The surface covered by this nanobody lay on bacterial large ribosomal subunit protein bL21, where strands and adjoining loops formed a hydrophobic patch bordered by acidic and polar side chains. Every structure, gain, loss and tie described here was computed rather than measured.

Target sequence: MYAVVKTGGKQYRVSAGTKIKVEQLPVDVGAEVTLDQVLMIAEDGSVKLGTPLLSGAAVKAKVLSQGRGDKVNIFKMRRRKHYRKSQGHRQNFTELEITGIAG

Starting nanobody: DVQLVESGGGLVQPGGSLRLSCAASGFTSSIATEGWFRQAPGKEREFIGAIIINLGIRYYAVSEKGRFTISRDNSKNTLYLQMNSLRPEDTAVYYCAAILDPYKPFEEENVDYWGQGTLVTVSS

The predicted pose of the binder on its target:
């Protein structure tokens, strides 16, 4: 059994026990959260598809940690001379462990 | 400015159900998190639960035992609180609240806008 959930503009395929990194949540480590934007649920060869979201479906998770992502480096080359311009973008994230799928 | 208007409060028997609504108007695209508090007579205001709107993520006070469910209709800018298995202890004024800053936790001191409240009375 797995579901596809949407949060922060990204989609995640999850089952119970799956760990995902999502956009930072202002919620304490150990707290339980519910992800409401479920696109599909698949179980035993049966698929429920949302249009676009499944009504009444939800995915439960527990907050494992709060962290900062790796920097994203962007390199640019100038026409008259070669130099590399490094731009770091750090995005804070929340790690979740999926505890259940309902729907 | 954002205005929040609660409705759906009233008198209900123990064991009954009630759904509260909170209609948001004005500059609603600025709202990051919406949620519910309540205040029983002579008690401090108590967090119930919240939804982080653009993420579709809900969370509830640890003391809640699954009797209350938060949902939101984003097309109507309306937040709901479904309350089931109501008890006399649930008698309170229920407040809708909104936070504009997506990085602030849903705590009373961080609330930017409050509704006026709707009274729920649970009694025989």

At the start, the binder relied on its second complementarity-determining region, CDR2. Its Ile52, Ile57 and Tyr59 together covered target Leu25, Pro26, Val27, Val33 and Leu35. Binder Gly56 and Arg58 formed backbone-to-backbone hydrogen bonds with target Asp36 and Thr34, respectively. Each round mutated the running best and was compared with it.

Round 1 changed isoleucine 57 to threonine, and predicted binding was sharply reduced. The isoleucine had rested against target Leu25, Val33 and Leu35, whereas the variant could not be placed reliably on the target. Threonine is smaller and carries a hydroxyl, so it probably covered these hydrophobic residues poorly.

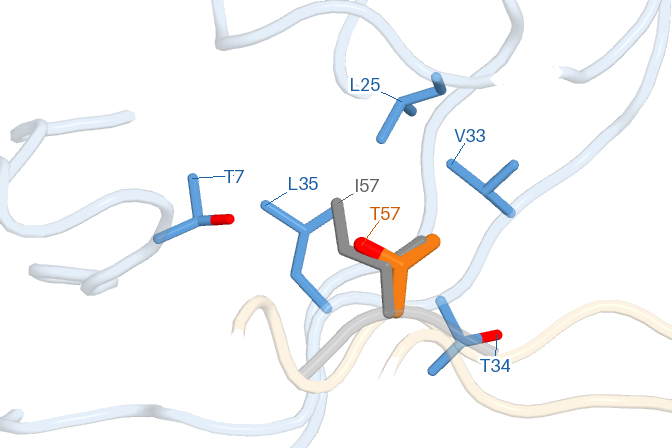
Isoleucine 57 to threonine, overlaid on the earlier pose near target Leu25, Val33 and Leu35, with the old side chain gray, the new one orange and target residues blue. These views use one predicted model apiece and draw its polar contacts as dashes; only those that persist from model to model count as bonds in the text.

In round 2, mutating leucine 55 to isoleucine gave a design that ranked far lower. Leucine had made a backbone hydrogen bond to target Thr7, and no dependable binding mode emerged for its isomer. Isoleucine branches right beside the backbone, which may have disturbed the local conformation.

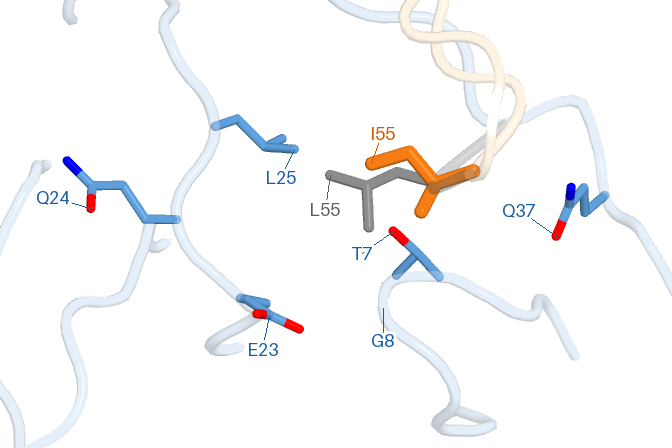
Leucine 55 to isoleucine, near target Thr7, Gly8 and Glu23.

Tyrosine 59 to leucine, in round 3, was expected to reduce affinity greatly. The tyrosine had lain against target Val27 and Val33, and without it the binder's position became uncertain. Hydrophobicity alone apparently could not replace a broad, flat ring.

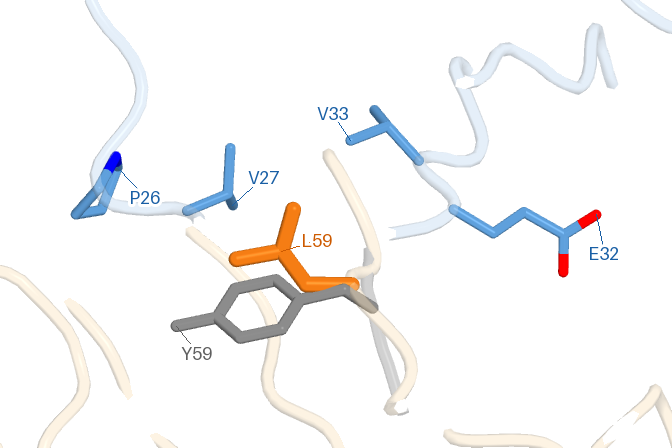
Tyrosine 59 to leucine, beside target Val27 and Val33.

Round 4 combined isoleucine 53 to asparagine, isoleucine 57 to lysine and proline 105 to valine, and ranked much lower. Binder Ile53 had made no stable contact, and Pro105, in the CDR3 loop, had only grazed target Pro26. Putting a charge at position 57, against the hydrophobic patch, was a plausible cause, but no reliable complex emerged and the three effects could not be separated.

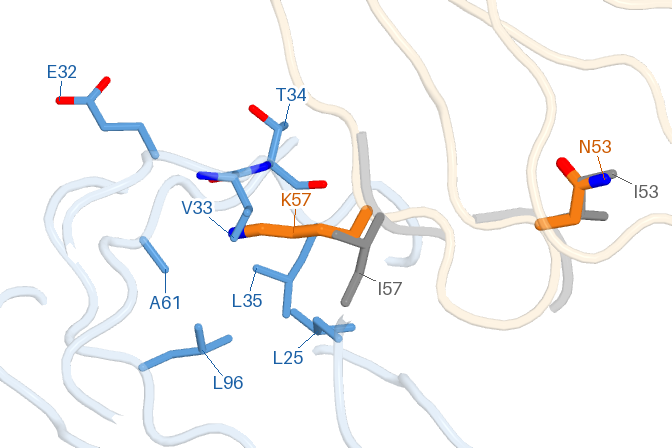
Isoleucine 57 to lysine and isoleucine 53 to asparagine, overlaid on the earlier pose with target Leu25, Val33 and Leu35.

When round 5 changed lysine 104 to tryptophan, predicted binding fell steeply. The lysine had merely brushed target Pro26, yet the variant had no trustworthy placement. The contacts did not explain so large a loss.

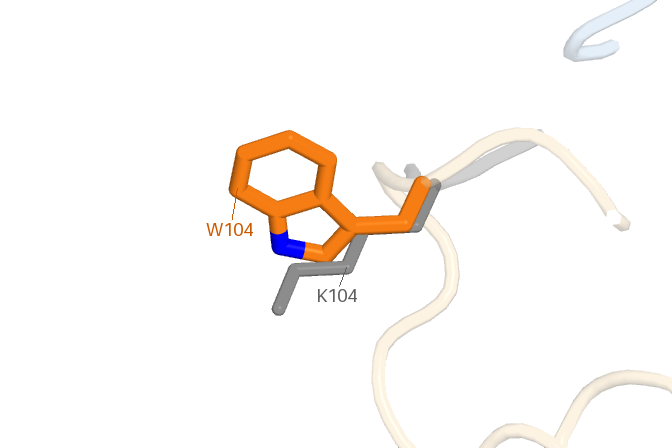
Lysine 104 to tryptophan, overlaid on the earlier pose, with no target residue near enough to draw.

Round 6 mutated leucine 55 to tyrosine and left predicted binding essentially unchanged. Tyrosine kept the backbone hydrogen bond to target Thr7 and added contact with Gly8, Glu23 and Leu25. There was evidently room for a ring, but touching more of the target brought no clear benefit, and leucine stayed.

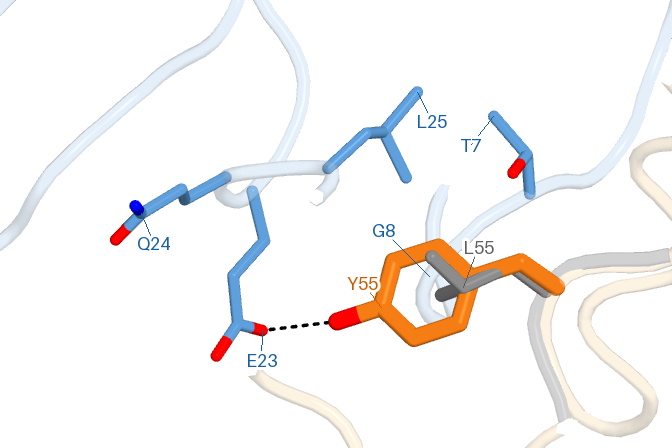
Leucine 55 to tyrosine, with target Thr7, Gly8, Glu23 and Leu25.

Isoleucine 57 to leucine, in round 7, ranked far lower. The fit against target Leu25, Val33 and Leu35 gave way to an uncertain complex. Since the two side chains match in size and are similarly hydrophobic, shape probably mattered here.

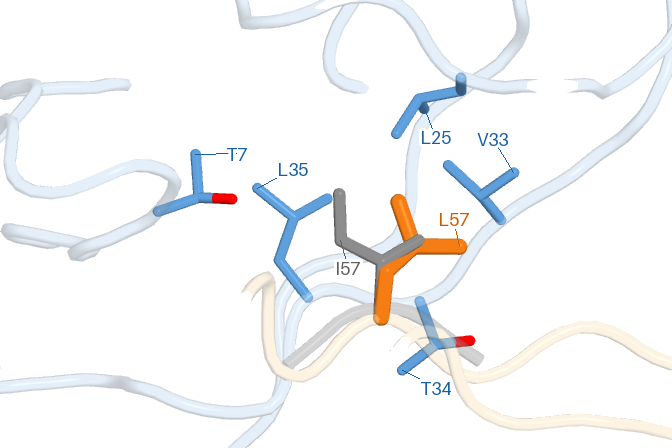
Isoleucine 57 to leucine, overlaid on the earlier pose beside target Leu25, Val33 and Leu35.

Round 8 introduced asparagine 54 to aspartate, arginine 58 to lysine and tyrosine 59 to asparagine, which together were expected to reduce affinity severely. Binder Asn54 had lacked a steady partner, Arg58 had formed a salt bridge with target Asp36, and Tyr59 had covered target Val27 and Val33. The variant found no convincing orientation. Losing the ring or adding negative charge near an acidic surface could each have contributed.

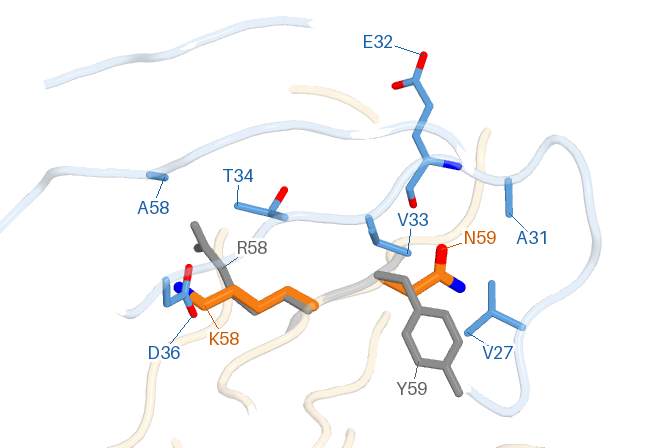
Tyrosine 59 to asparagine and arginine 58 to lysine, overlaid on the earlier pose with target Val27, Val33, Thr34 and Asp36.

Round 9 changed proline 105 to lysine, and predicted binding improved. Where proline had only skimmed target Pro26, lysine lay against it and formed a salt bridge with target Asp28. Its long, positively charged side chain seemed well suited to reaching this acidic loop. Elsewhere, binder Asn54 gained a backbone hydrogen bond to target Gln37, while Leu55 lost its bond to target Thr7. This variant became the running best.

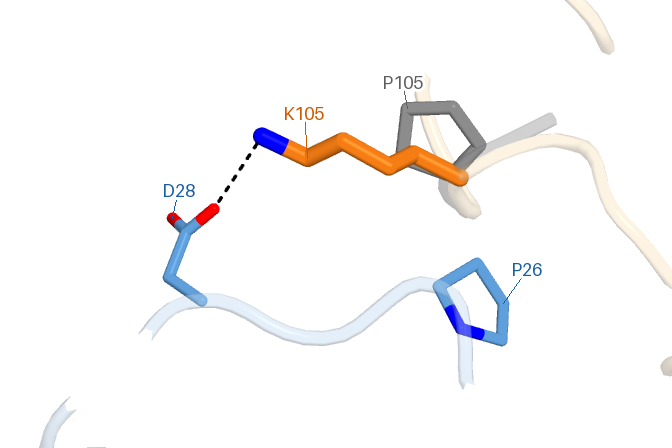
Proline 105 to lysine, beside target Pro26 and Asp28.

In round 10, lysine 105 to glutamate ranked lower. Glutamate still leaned on target Pro26, but brought a negative charge close to Asp28, probably turning attraction into repulsion. The backbone hydrogen bonds of binder residues 54 and 55 also returned to their starting pattern. Lysine was kept.

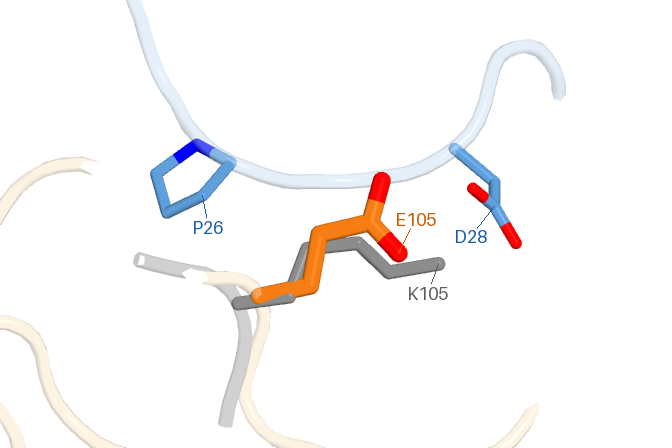
Lysine 105 to glutamate, beside target Pro26 and Asp28.

Tyrosine 103 to aspartate, lysine 104 to threonine and lysine 105 to proline came together in round 11, and predicted binding was greatly reduced. Binder residues 103 and 104 had made only glancing contact with target Pro26, while proline could not sustain the salt bridge to target Asp28. With three mutations and no reliable structure, the loss could not be assigned to any one.

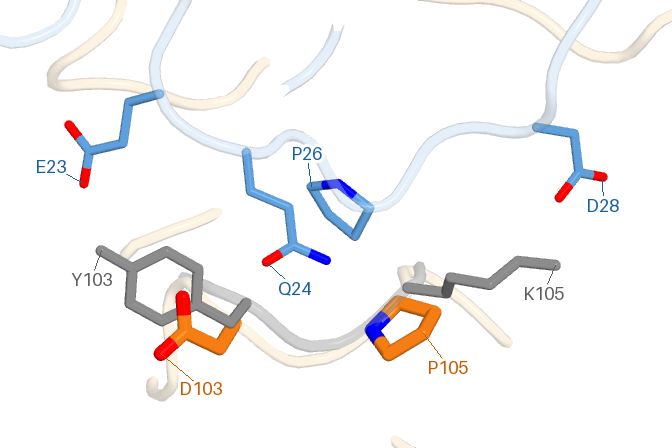
Lysine 105 to proline and tyrosine 103 to aspartate, near target Gln24, Pro26 and Asp28.

Asparagine 54 to arginine, in round 12, was expected to enhance affinity. The position exchanged its backbone hydrogen bond to target Gln37 for a salt bridge with target Glu23, suggesting that arginine's reach and charge suited the acidic border. Binder Leu55 also regained its bond to target Thr7, and Ile57 regained contact with target Leu35. Arg54 joined Lys105 in the running best.

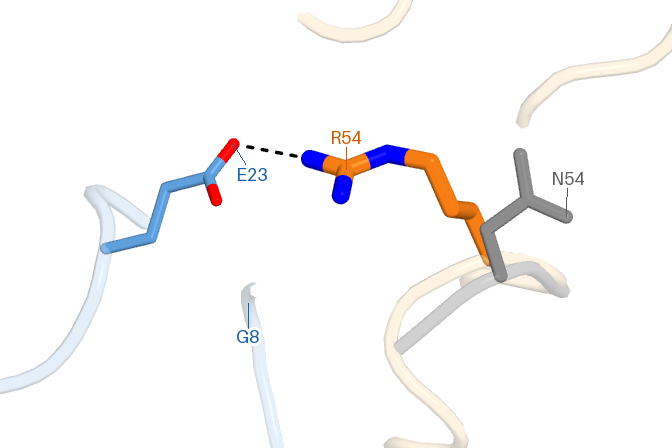
Asparagine 54 to arginine, near target Gly8 and Glu23.

Round 13 mutated isoleucine 57 to tyrosine, with no appreciable change in predicted binding. The tyrosine maintained contact with target Leu25, Val33 and Leu35, reached Leu96, and both touched and hydrogen-bonded to Thr7. Binder Arg54 gained a backbone hydrogen bond to target Gln37, but Leu55 lost its bond to target Thr7, and Arg58 lost its packing and salt bridge with target Asp36. These changes may have cancelled out. Isoleucine stayed, although this background could accommodate a larger residue that still covered the patch.

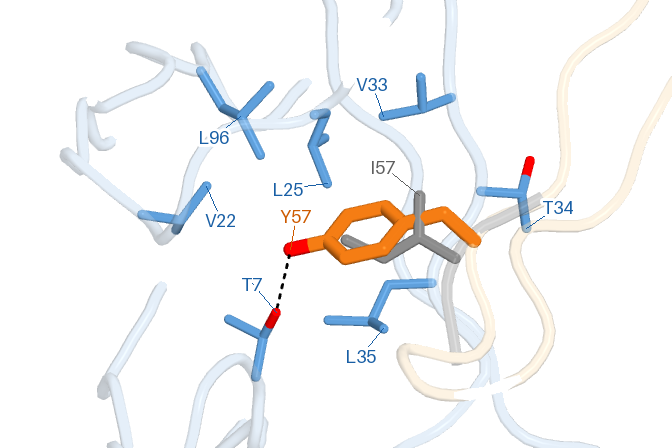
Isoleucine 57 to tyrosine, among target Thr7, Leu25, Val33, Leu35 and Leu96.

Round 14 combined glycine 56 to histidine, arginine 58 to leucine and tyrosine 59 to phenylalanine, and the design ranked higher. Histidine rested on target Gln37, replacing glycine's backbone bond to Asp36. Leucine gave up the salt bridge to target Asp36 but kept the backbone bond to Thr34 and contact with both residues. Phenylalanine covered target Val27 and Val33 as tyrosine had, so the hydroxyl appeared dispensable. Binder Ile52 also picked up contact with target Leu25, while Lys105 drew away from target Pro26. All three mutations were carried forward, and none could be credited alone.

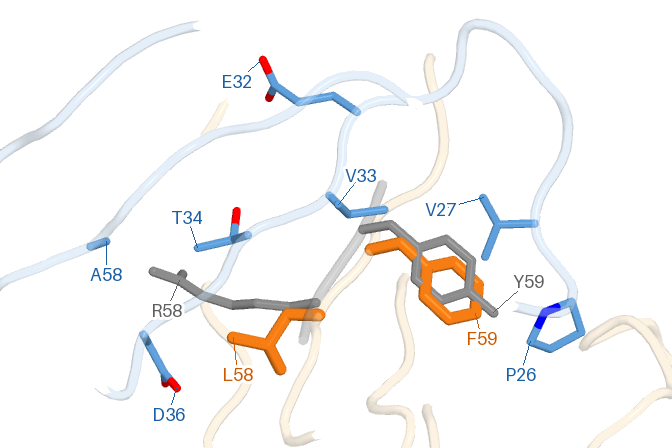
Arginine 58 to leucine and tyrosine 59 to phenylalanine, with target Val27, Val33, Thr34 and Asp36.

Leucine 55 to phenylalanine, in round 15, ranked about level with the running best. The backbone hydrogen bond to target Thr7 and contact with Glu23 persisted, and the ring also reached Gly8 and Leu25. As with tyrosine at this position, extra contact offered no evident advantage, so leucine remained.

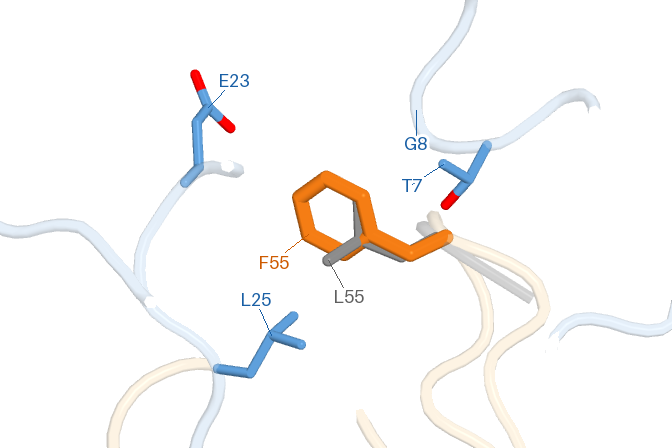
Leucine 55 to phenylalanine, with target Thr7, Gly8, Glu23 and Leu25.

After round 16 changed tyrosine 103 to aspartate, predicted binding was much the same. Tyrosine had lain against target Gln24, whereas aspartate scarcely reached Pro26, so the ring's contact seemed to contribute little. The mutation was not kept. It suggested that the loss in round 11 involved the other mutations, though the background had since changed.

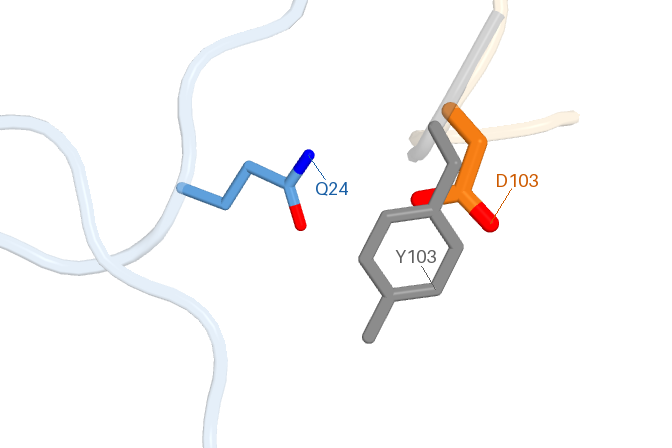
Tyrosine 103 to aspartate, near target Gln24.

Round 17 brought isoleucine 52 to tyrosine, arginine 54 to leucine and leucine 58 to tyrosine, and predicted binding dropped sharply. Binder Tyr52 still covered target Leu25 and Pro26, and binder Leu55 gained contact with that same leucine. Tyr58 kept the backbone bond to target Thr34 and hydrogen-bonded to Asp36, but no longer packed against Thr34. Leu54 hardly touched target Glu23, making the lost salt bridge a likely contributor, although the two bulkier rings may also have cost something.

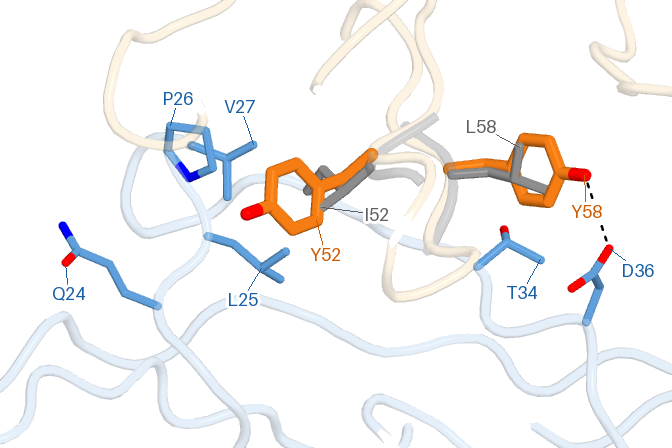
Leucine 58 to tyrosine and isoleucine 52 to tyrosine, with target Leu25, Pro26, Thr34 and Asp36.

Lysine 105 to tyrosine, in round 18, had little effect on expected affinity. The salt bridge to target Asp28 disappeared, but the ring spread across Pro26, Val27 and Asp28, and binder His56 gained a hydrogen bond to target Gln37. The new contacts apparently made up for the missing charge pair. The running best retained lysine.

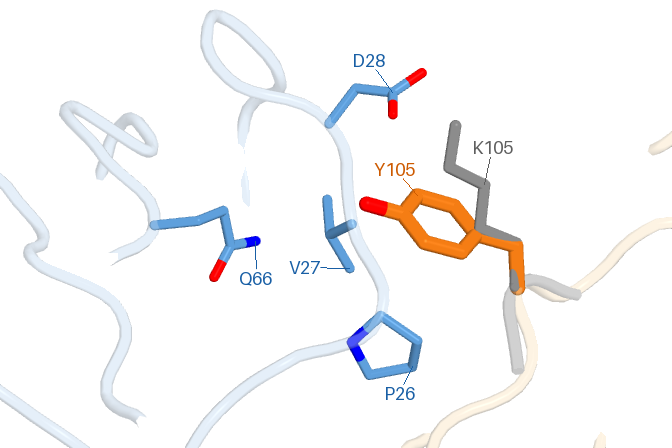
Lysine 105 to tyrosine, beside target Pro26, Val27 and Asp28.

Round 19 combined arginine 54 to asparagine, histidine 56 to glycine and asparagine 110 to tyrosine, and ranked far lower. Binder position 54 lost its salt bridge with target Glu23 and only brushed Gln37. Glycine recovered the backbone bond to target Asp36 but gave up histidine's contact with Gln37, while binder position 110 had no lasting contact before or after. The result fitted a useful role for Arg54, His56 or both, without separating them or excluding an indirect effect of Tyr110.

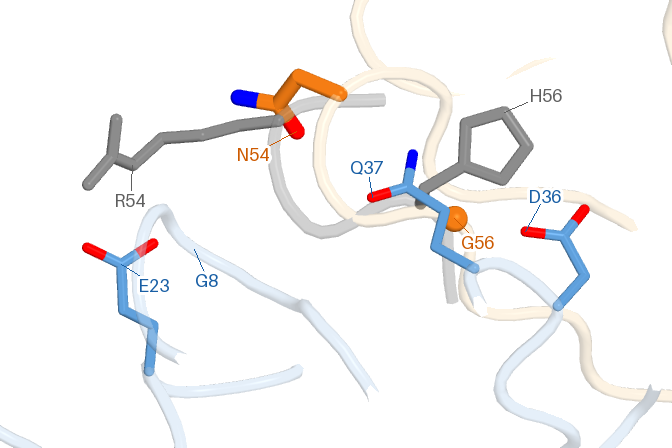
Histidine 56 to glycine and arginine 54 to asparagine, near target Glu23, Asp36 and Gln37.

The overall best was the design from round 14, which ranked far higher than the start and had a confidently predicted interface. It carried asparagine 54 to arginine, glycine 56 to histidine, arginine 58 to leucine, tyrosine 59 to phenylalanine and proline 105 to lysine.

Final nanobody: DVQLVESGGGLVQPGGSLRLSCAASGFTSSIATEGWFRQAPGKEREFIGAIIIRLHILFYAVSEKGRFTISRDNSKNTLYLQMNSLRPEDTAVYYCAAILDPYKKFEEENVDYWGQGTLVTVSS

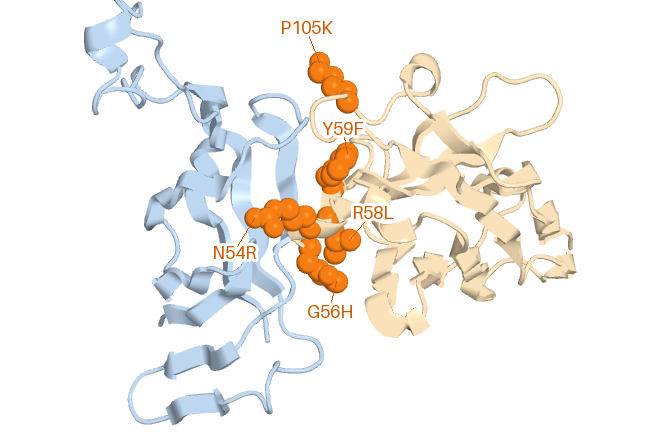
The whole final complex, with the target pale blue, the binder pale orange and side chains that differ from the start as orange spheres.

Against this target, the predictions favored a binder whose CDR2 covered the hydrophobic patch with well-fitting side chains: isoleucine at 52, isoleucine or tyrosine at 57, and an aromatic ring at 59. Binder position 58 supplied a backbone hydrogen bond to target Thr34, and leucine served well there alongside His56 and Phe59. At the acidic border, the predictions favored binder Arg54 facing target Glu23, and at 105 either a lysine to pair with target Asp28 or a tyrosine to lie across its loop. Binder position 55 accepted leucine or an aromatic ring, and 103 tolerated losing its ring. The single mutations to avoid were threonine or leucine at 57, isoleucine at 55, leucine at 59, tryptophan at 104 and glutamate at 105. Within CDR2, even a swap between leucine and isoleucine could sharply reduce predicted binding, so side-chain shape deserved as much attention as hydrophobicity.